The target is a DNA-binding domain protein of the excisionase family, from Nakamurella, and the sequence may cover only one domain of it.

Target sequence: MEAIEAPATTITAKEDTSPKLLLRIEEAAEQLGIGRSLMYRLVLSGAIESVRLGRLRRIPAECLGEHVRRLRDEARSTQVK

The starting design is an 85-residue minibinder: SPPNLFAIFLEDKDGDTEEYNSRDDLTSADEVVSEIKSGKYKRATIIVGDGEGSVKIFDIPDNLEEVIEKVREAIEKAKEALEQQ

Co-folded model of the target and the binder:
């Protein structure tokens, strides 16, 4: 039995506007638009803040925006402006 | 705090992941292997080193034996590194 994914498009079928305070690593990677491997590296290196709940690792949603802001600031500060 | 020598994430069929990290008080490779064999998980991510090491992602059960081998290797290397401290 093969797994049948939506063949042409995987789209978030619903818009959930309720703020999710703690994201799974996979969810955080999707929101940042990066692959799982890079996300795991960012979390384990501490470049993105995360918390542990027992064996669960979660990323506070606000930390994603903070990370993006830091990346933008770093990119701007290394350019001649 | 000490650097991470490995991290193993086991993703269950609901998408939740459980983390086994060298910085935790990890009991044994056999415990992690037992969890991998349980059938609860669809994917394993094995990370050796912080950010500079390898990240390998495996679908389970298709790669069961390779996942077990990599988990044992990661934990054994971490034990050797800690004993050299």

The site on the target combines helix residues, including I25, R36, S37, Y40, R41 and L44, with strand residues R52, L56, R57 and R58 and loop residues R24 and R55. The binder meets it with four strands and nearby loops. All structures here are computed, and each effect comes from comparing predicted interfaces, with nothing measured.

## Design 1: F9Y and E19D

In the F9Y and E19D variant, the predicted bond with the target is stronger than in the starting design. Binder Y9, on the first strand, rests against target I25 and Y40 as the phenylalanine did. On the second strand, the shorter D19 keeps the salt bridges to target R52 and R57 and the backbone pairing with R55, shifts its packing from R52 to R57, and adds backbone hydrogen bonds to R52 and R55.

Binder T17 also begins to touch target I25 and pair with the R57 backbone, while binder D16 meets target L56. This suggests a better-seated edge strand, though neither edit can be credited alone. Both carry forward into the running best.

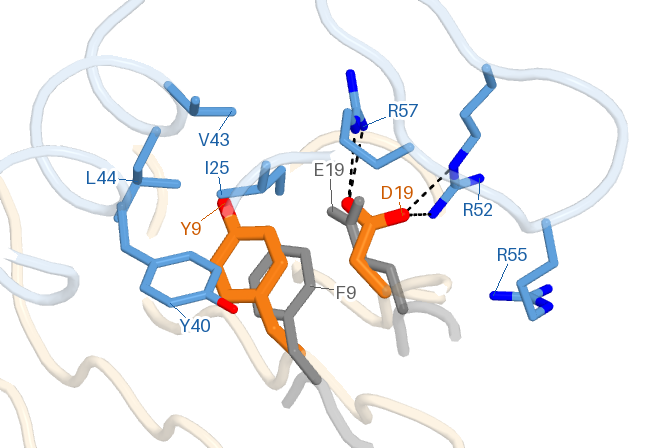
F9Y and E19D with target I25, Y40, R52, R55 and R57, showing old side chains in gray, new ones in orange and target residues in blue. Here and below, any dashes link polar atoms that lie close in one sampled model; some don't hold up in repeat predictions, and the text doesn't count them.

## Design 2: D19E and N21S

Against the target, D19E with N21S makes for a worse predicted binder. The restored glutamate keeps both salt bridges but gives up packing against target R57 and the backbone hydrogen bond to R52. In the following loop, S21 loses the asparagine's faint contact with those arginines. Either edit could be responsible, and neither is kept.

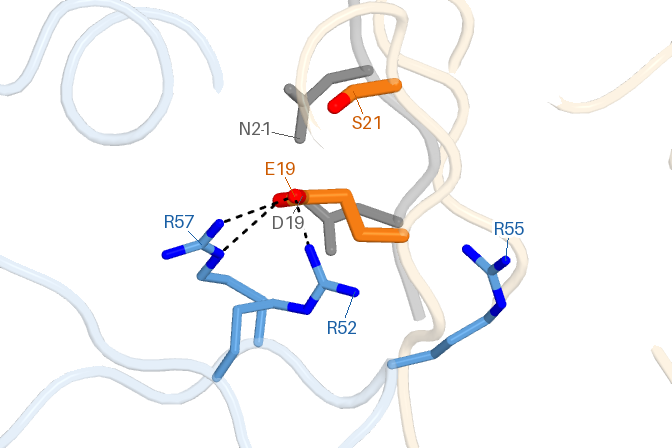
D19E and N21S with target R52, R55 and R57.

## Design 3: T45I

If T45I is introduced into the binder, binding to the target is expected to improve greatly. Both side chains sit against target Y40 from the third strand, but isoleucine replaces a hydroxyl with more hydrocarbon, which probably suits the aromatic ring better. Binder E11 and T17 now hydrogen bond to Y40, and T17 also packs against it. Binder D19 loses its salt bridge to target R52. This design becomes the running best.

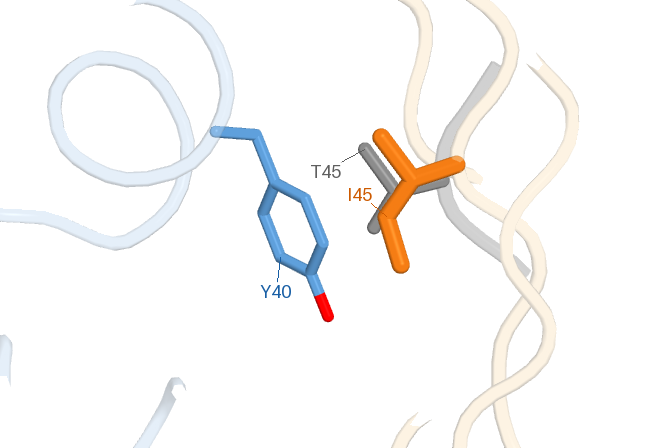
T45I with target Y40.

## Design 4: T17M and I57Y

In the computational screen, T17M with I57Y is predicted to weaken binding sharply. Binder T17 had fitted against target I25 and Y40, and binder I57, on the fourth strand, against target R36 and S37. Both replacements are larger, so crowding is plausible, but the model cannot place this binder reliably enough to show it.

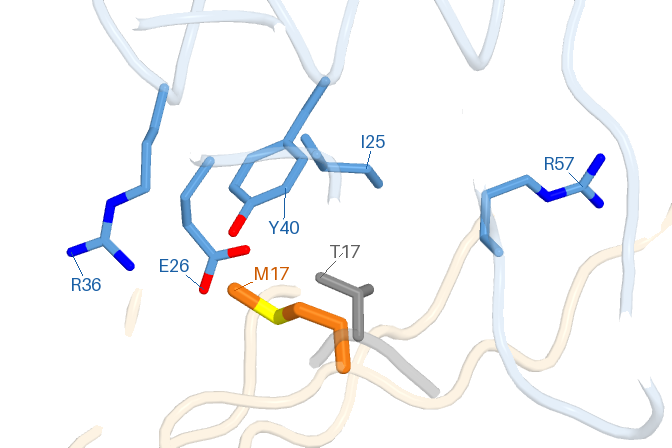
T17M with target I25, E26, R36, Y40 and R57.

## Design 5: T17V

When T17V is introduced into the running best, predicted binding is weakened. Valine has nearly the shape of threonine and preserves the packing on target I25 and Y40 and the backbone pairing with R57. It cannot hydrogen bond to Y40, however, and binder E11 loses its bond to that tyrosine too. A backbone hydrogen bond from binder G51 to target R41 also goes. The threonine hydroxyl appears to support a small polar network around Y40.

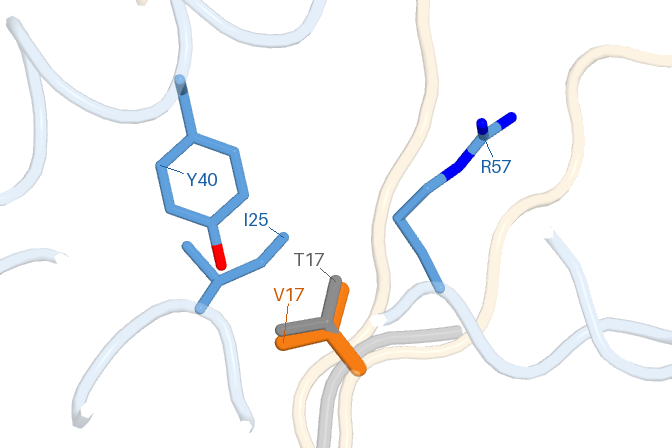
T17V with target I25, Y40 and R57.

## Design 6: E11D and G49M

With E11D and G49M, the modelled bond with the target is weaker than in the running best. Binder D11 still hydrogen bonds to target Y40 and avoids the like charge of E26, but loses the salt bridge and packing with R36, presumably for lack of reach. In a binder loop, M49 turns a glancing contact with target L44 into packing, while G51 lets go of target R41. The two edits' effects cannot be separated.

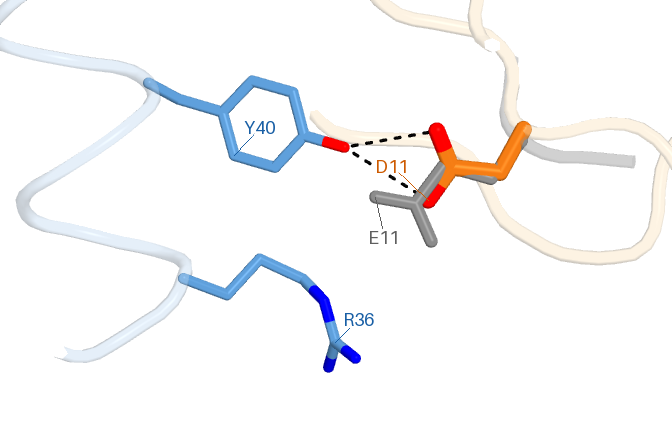
E11D with target R36 and Y40.

## Design 7: V55Y

V55Y makes for a much worse binder in the prediction. On the fourth strand, valine lay against target S37 and R41. Tyrosine still meets R41 and adds a hydrogen bond to it, but leaves S37. Elsewhere, binder I47 comes off target Y40 and binder D16 loses a salt bridge to target R24. The ring may be too bulky to let the sheet settle.

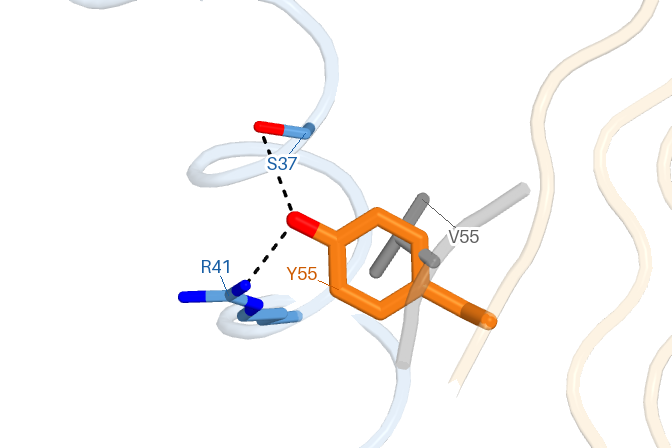
V55Y with target S37 and R41.

## Design 8: D19Q

If D19Q is introduced, binding is expected to weaken greatly. Glutamine retains the backbone pairing with target R55, but the salt bridge and packing with R57 give way to a neutral hydrogen bond. With arginines clustered here, the lost negative charge is the likely cause, and the extra length may contribute.

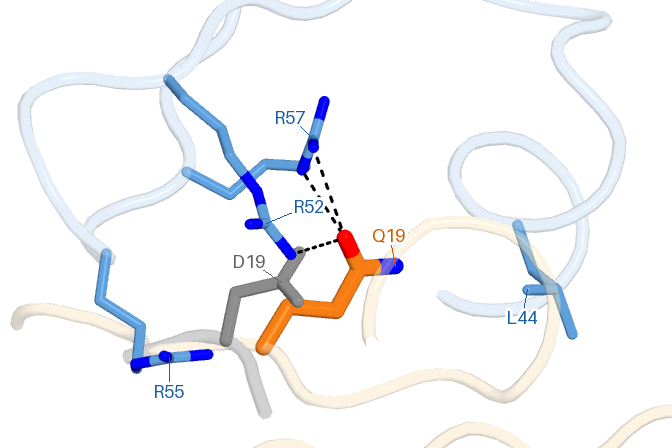
D19Q with target L44, R52, R55 and R57.

## Design 9: T17S and D19H

The screen predicts that T17S with D19H weakens binding severely. Serine lacks the methyl group that threonine offers to target I25 and Y40, and histidine removes the negative charge facing target R57. No dependable bound arrangement emerges, so these remain possible reasons only.

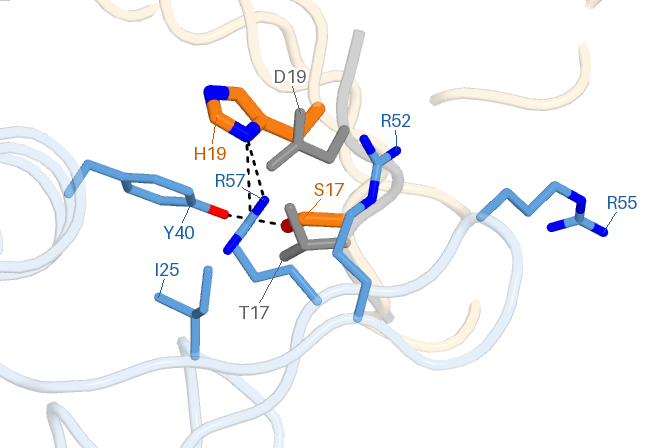
T17S and D19H with target I25, Y40, R52, R55 and R57.

## Design 10: D14S

When D14S is introduced, predicted binding is left essentially unchanged. This binder loop position had a backbone hydrogen bond to target R24, which fades to a marginal contact with serine. Neither that bond nor the charge seems to matter much, and the edit is not kept.

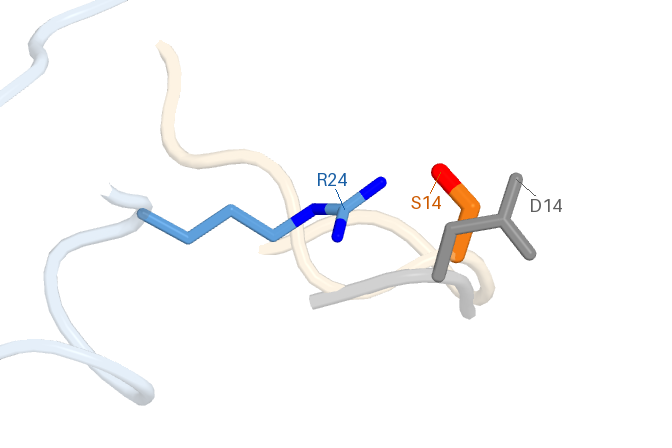
D14S with target R24.

## Design 11: R23M

In the R23M variant, the computed bond with the target is about as strong as in the running best. Neither side chain makes lasting contact from this binder loop. The bond from binder G51 to target R41 disappears without evident cost, so it probably does not explain the earlier declines. The running best stands.

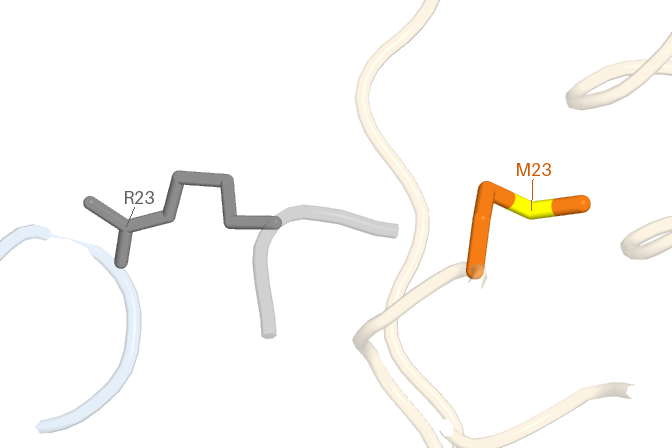
R23M, with the old binder laid onto the new pose and no target residue close enough to draw.

## Design 12: D19W

Against the target, D19W makes for a far worse predicted binder. A large neutral ring replaces the small acid that paired with target R55 and formed a salt bridge with R57. The binder's placement becomes uncertain, hiding the new contacts, but the result fits a preference for a short, negative side chain here.

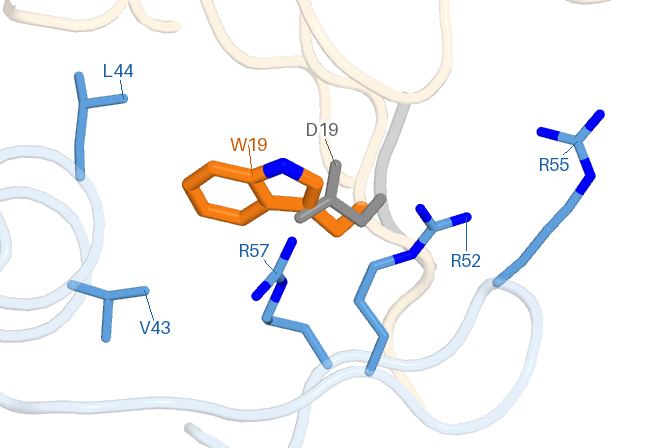
D19W with target V43, L44, R52, R55 and R57.

## Design 13: T27W

If T27W is introduced, binding is predicted to weaken. Threonine in this binder loop stays clear of the target, and tryptophan only grazes target R55. Salt bridges appear from binder D19 to target R52 and from binder D24 to target R55, so the contacts offer no clear reason for the decline.

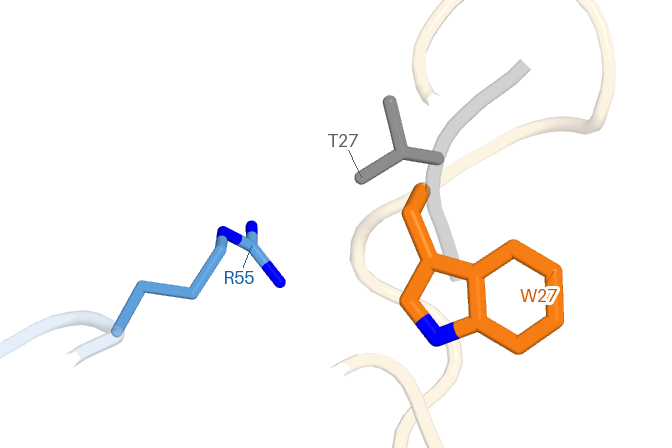
T27W with target R55.

## Design 14: Y20G

In the screen, Y20G is predicted to weaken binding. Glycine removes the ring that lay against target R55, and neighbouring binder D19 loses its backbone pairing with that arginine. New salt bridges from binder E18 to target R55 and binder D19 to target R52 do not compensate. The tyrosine probably helps hold the end of the second strand in place.

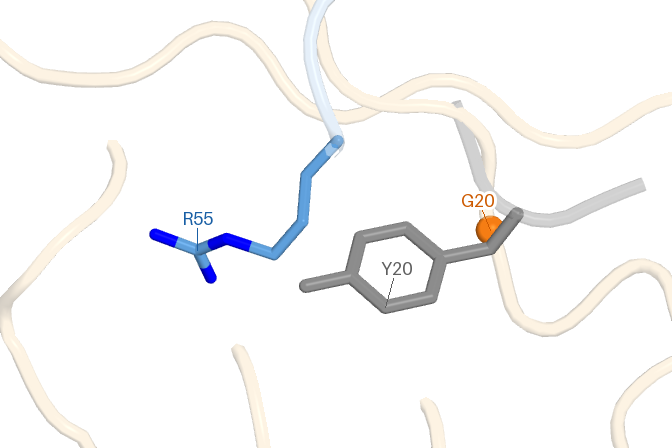
Y20G with target R55.

## Design 15: P3M

When P3M is introduced into the running best, modelled binding is improved. Neither proline nor methionine makes steady contact from this loop near the binder's N-terminus, and the only contact change is loss of the bond from binder G51 to target R41. The contacts do not explain the gain. P3M carries forward into the new running best.

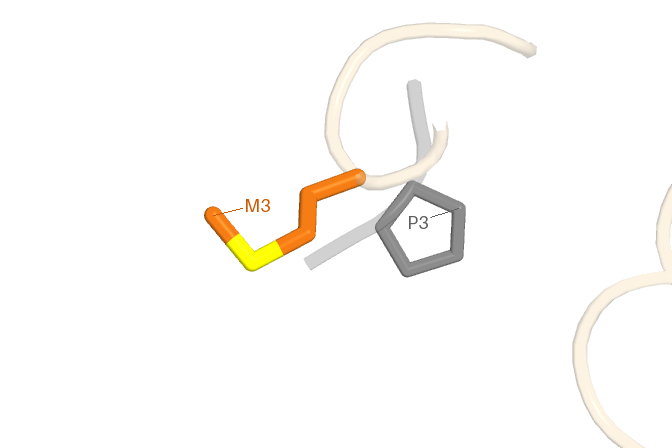
P3M, with the old binder laid onto the new pose and no target residue close enough to draw.

## Design 16: G49N

With G49N, the predicted bond with the target is weaker than in the running best. Neither residue holds a contact with the target, and binder E18 gains packing on target L56. The binder loop may need glycine's backbone freedom, which would also fit the design containing G49M, but the contacts do not show this.

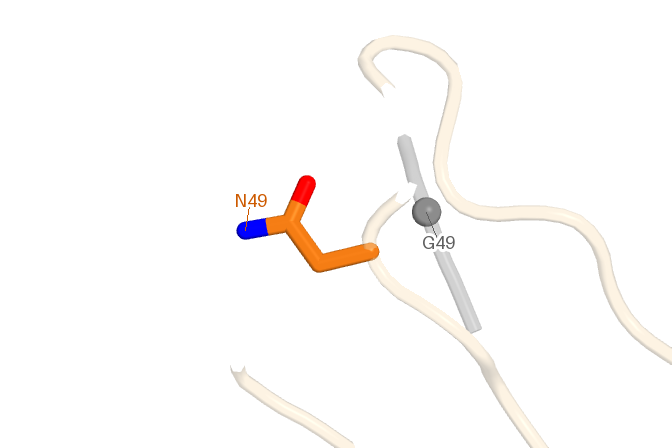
G49N, with no target residue close enough to draw.

## Design 17: R43F and I57D

R43F with I57D makes for a much worse binder in the model. On the third strand, binder F43 removes a positive charge beside target R36 and packs against both R36 and Y40. Binder D57 hydrogen bonds to target S37 but loses isoleucine's packing on R36 and S37, and binder V55 also leaves S37. That lost cover may outweigh any benefit from the phenylalanine, though neither edit is tested alone.

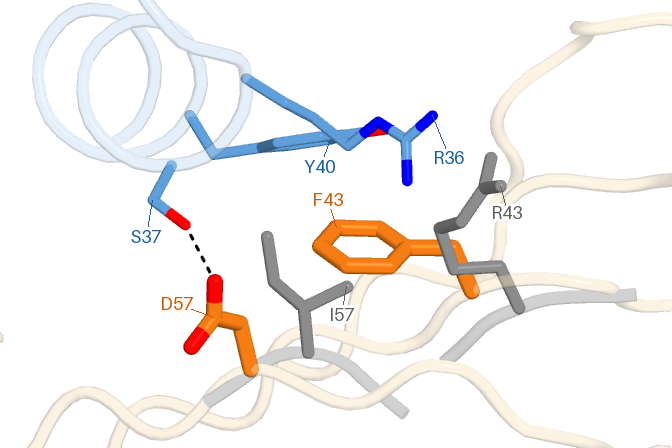
R43F and I57D with target R36, S37 and Y40.

## Design 18: F58D

If F58D is introduced, binding is expected to weaken. This position on the binder's fourth strand has no stable target contact before or after, so the interface gives no explanation. Swapping a hydrophobic ring for a charge may unsettle the binder's own fold.

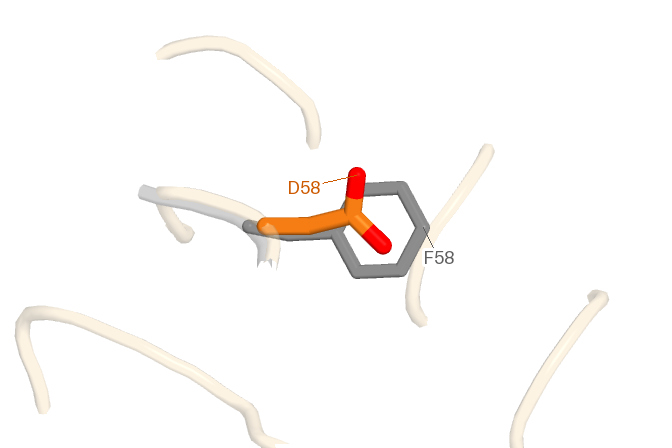
F58D, with no target residue close enough to draw.

## Design 19: E11N and I47Y

The screen predicts much weaker binding for E11N with I47Y. Asparagine removes the charge that binder E11 paired with target R36, while tyrosine adds bulk where binder I47 fitted against target Y40 and L44. The model finds no trustworthy placement, and either edit could account for the result.

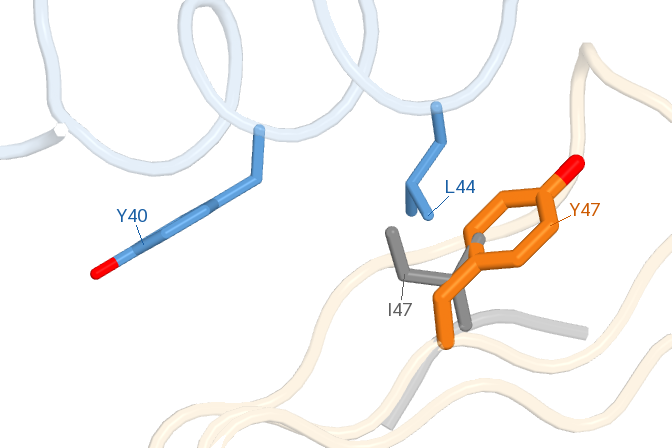
I47Y with target Y40 and L44.

## What the target wants

The best design overall is design 15, which carries P3M, F9Y, E19D and T45I. It is predicted to bind far better than the starting design, and its interface is modelled with confidence.

Final sequence: SPMNLFAIYLEDKDGDTEDYNSRDDLTSADEVVSEIKSGKYKRAIIIVGDGEGSVKIFDIPDNLEEVIEKVREAIEKAKEALEQQ

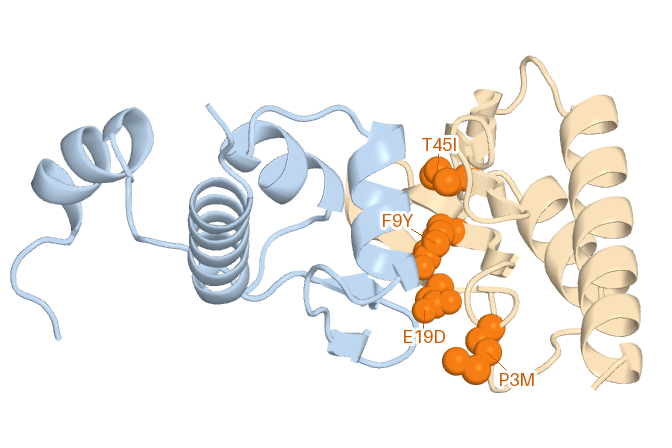
The final complex, with the target in pale blue, the binder in pale orange and side chains that differ from the start as orange spheres.

The predictions favor compact hydrophobic cover over the target's helical face. Binder I45 on target Y40 is the clearest case, supported by binder Y9 on Y40, I47 on Y40 and L44, and V55 and I57 along R36, S37 and R41. Target Y40 also takes polar partners: a threonine at binder position 17 and a glutamate at 11, which is long enough to reach target R36 as well.

Along the arginine-rich edge, the predictions favor backbone pairing from binder T17 and D19 to target R57 and R55, a short acid at binder 19, and a ring at 20 against R55. Binder D16 adds salt bridges to target R24 and R58, though it is never varied.

The predictions argue against removing the charge at binder 19, the hydroxyl at 17 or the ring at 20, and against a bulky aromatic at 55. Paired edits raise the same concern about bulk at 47 and 57. Away from the contacts, they favor M3, G49 and F58 in the binder, for reasons the interface does not reveal.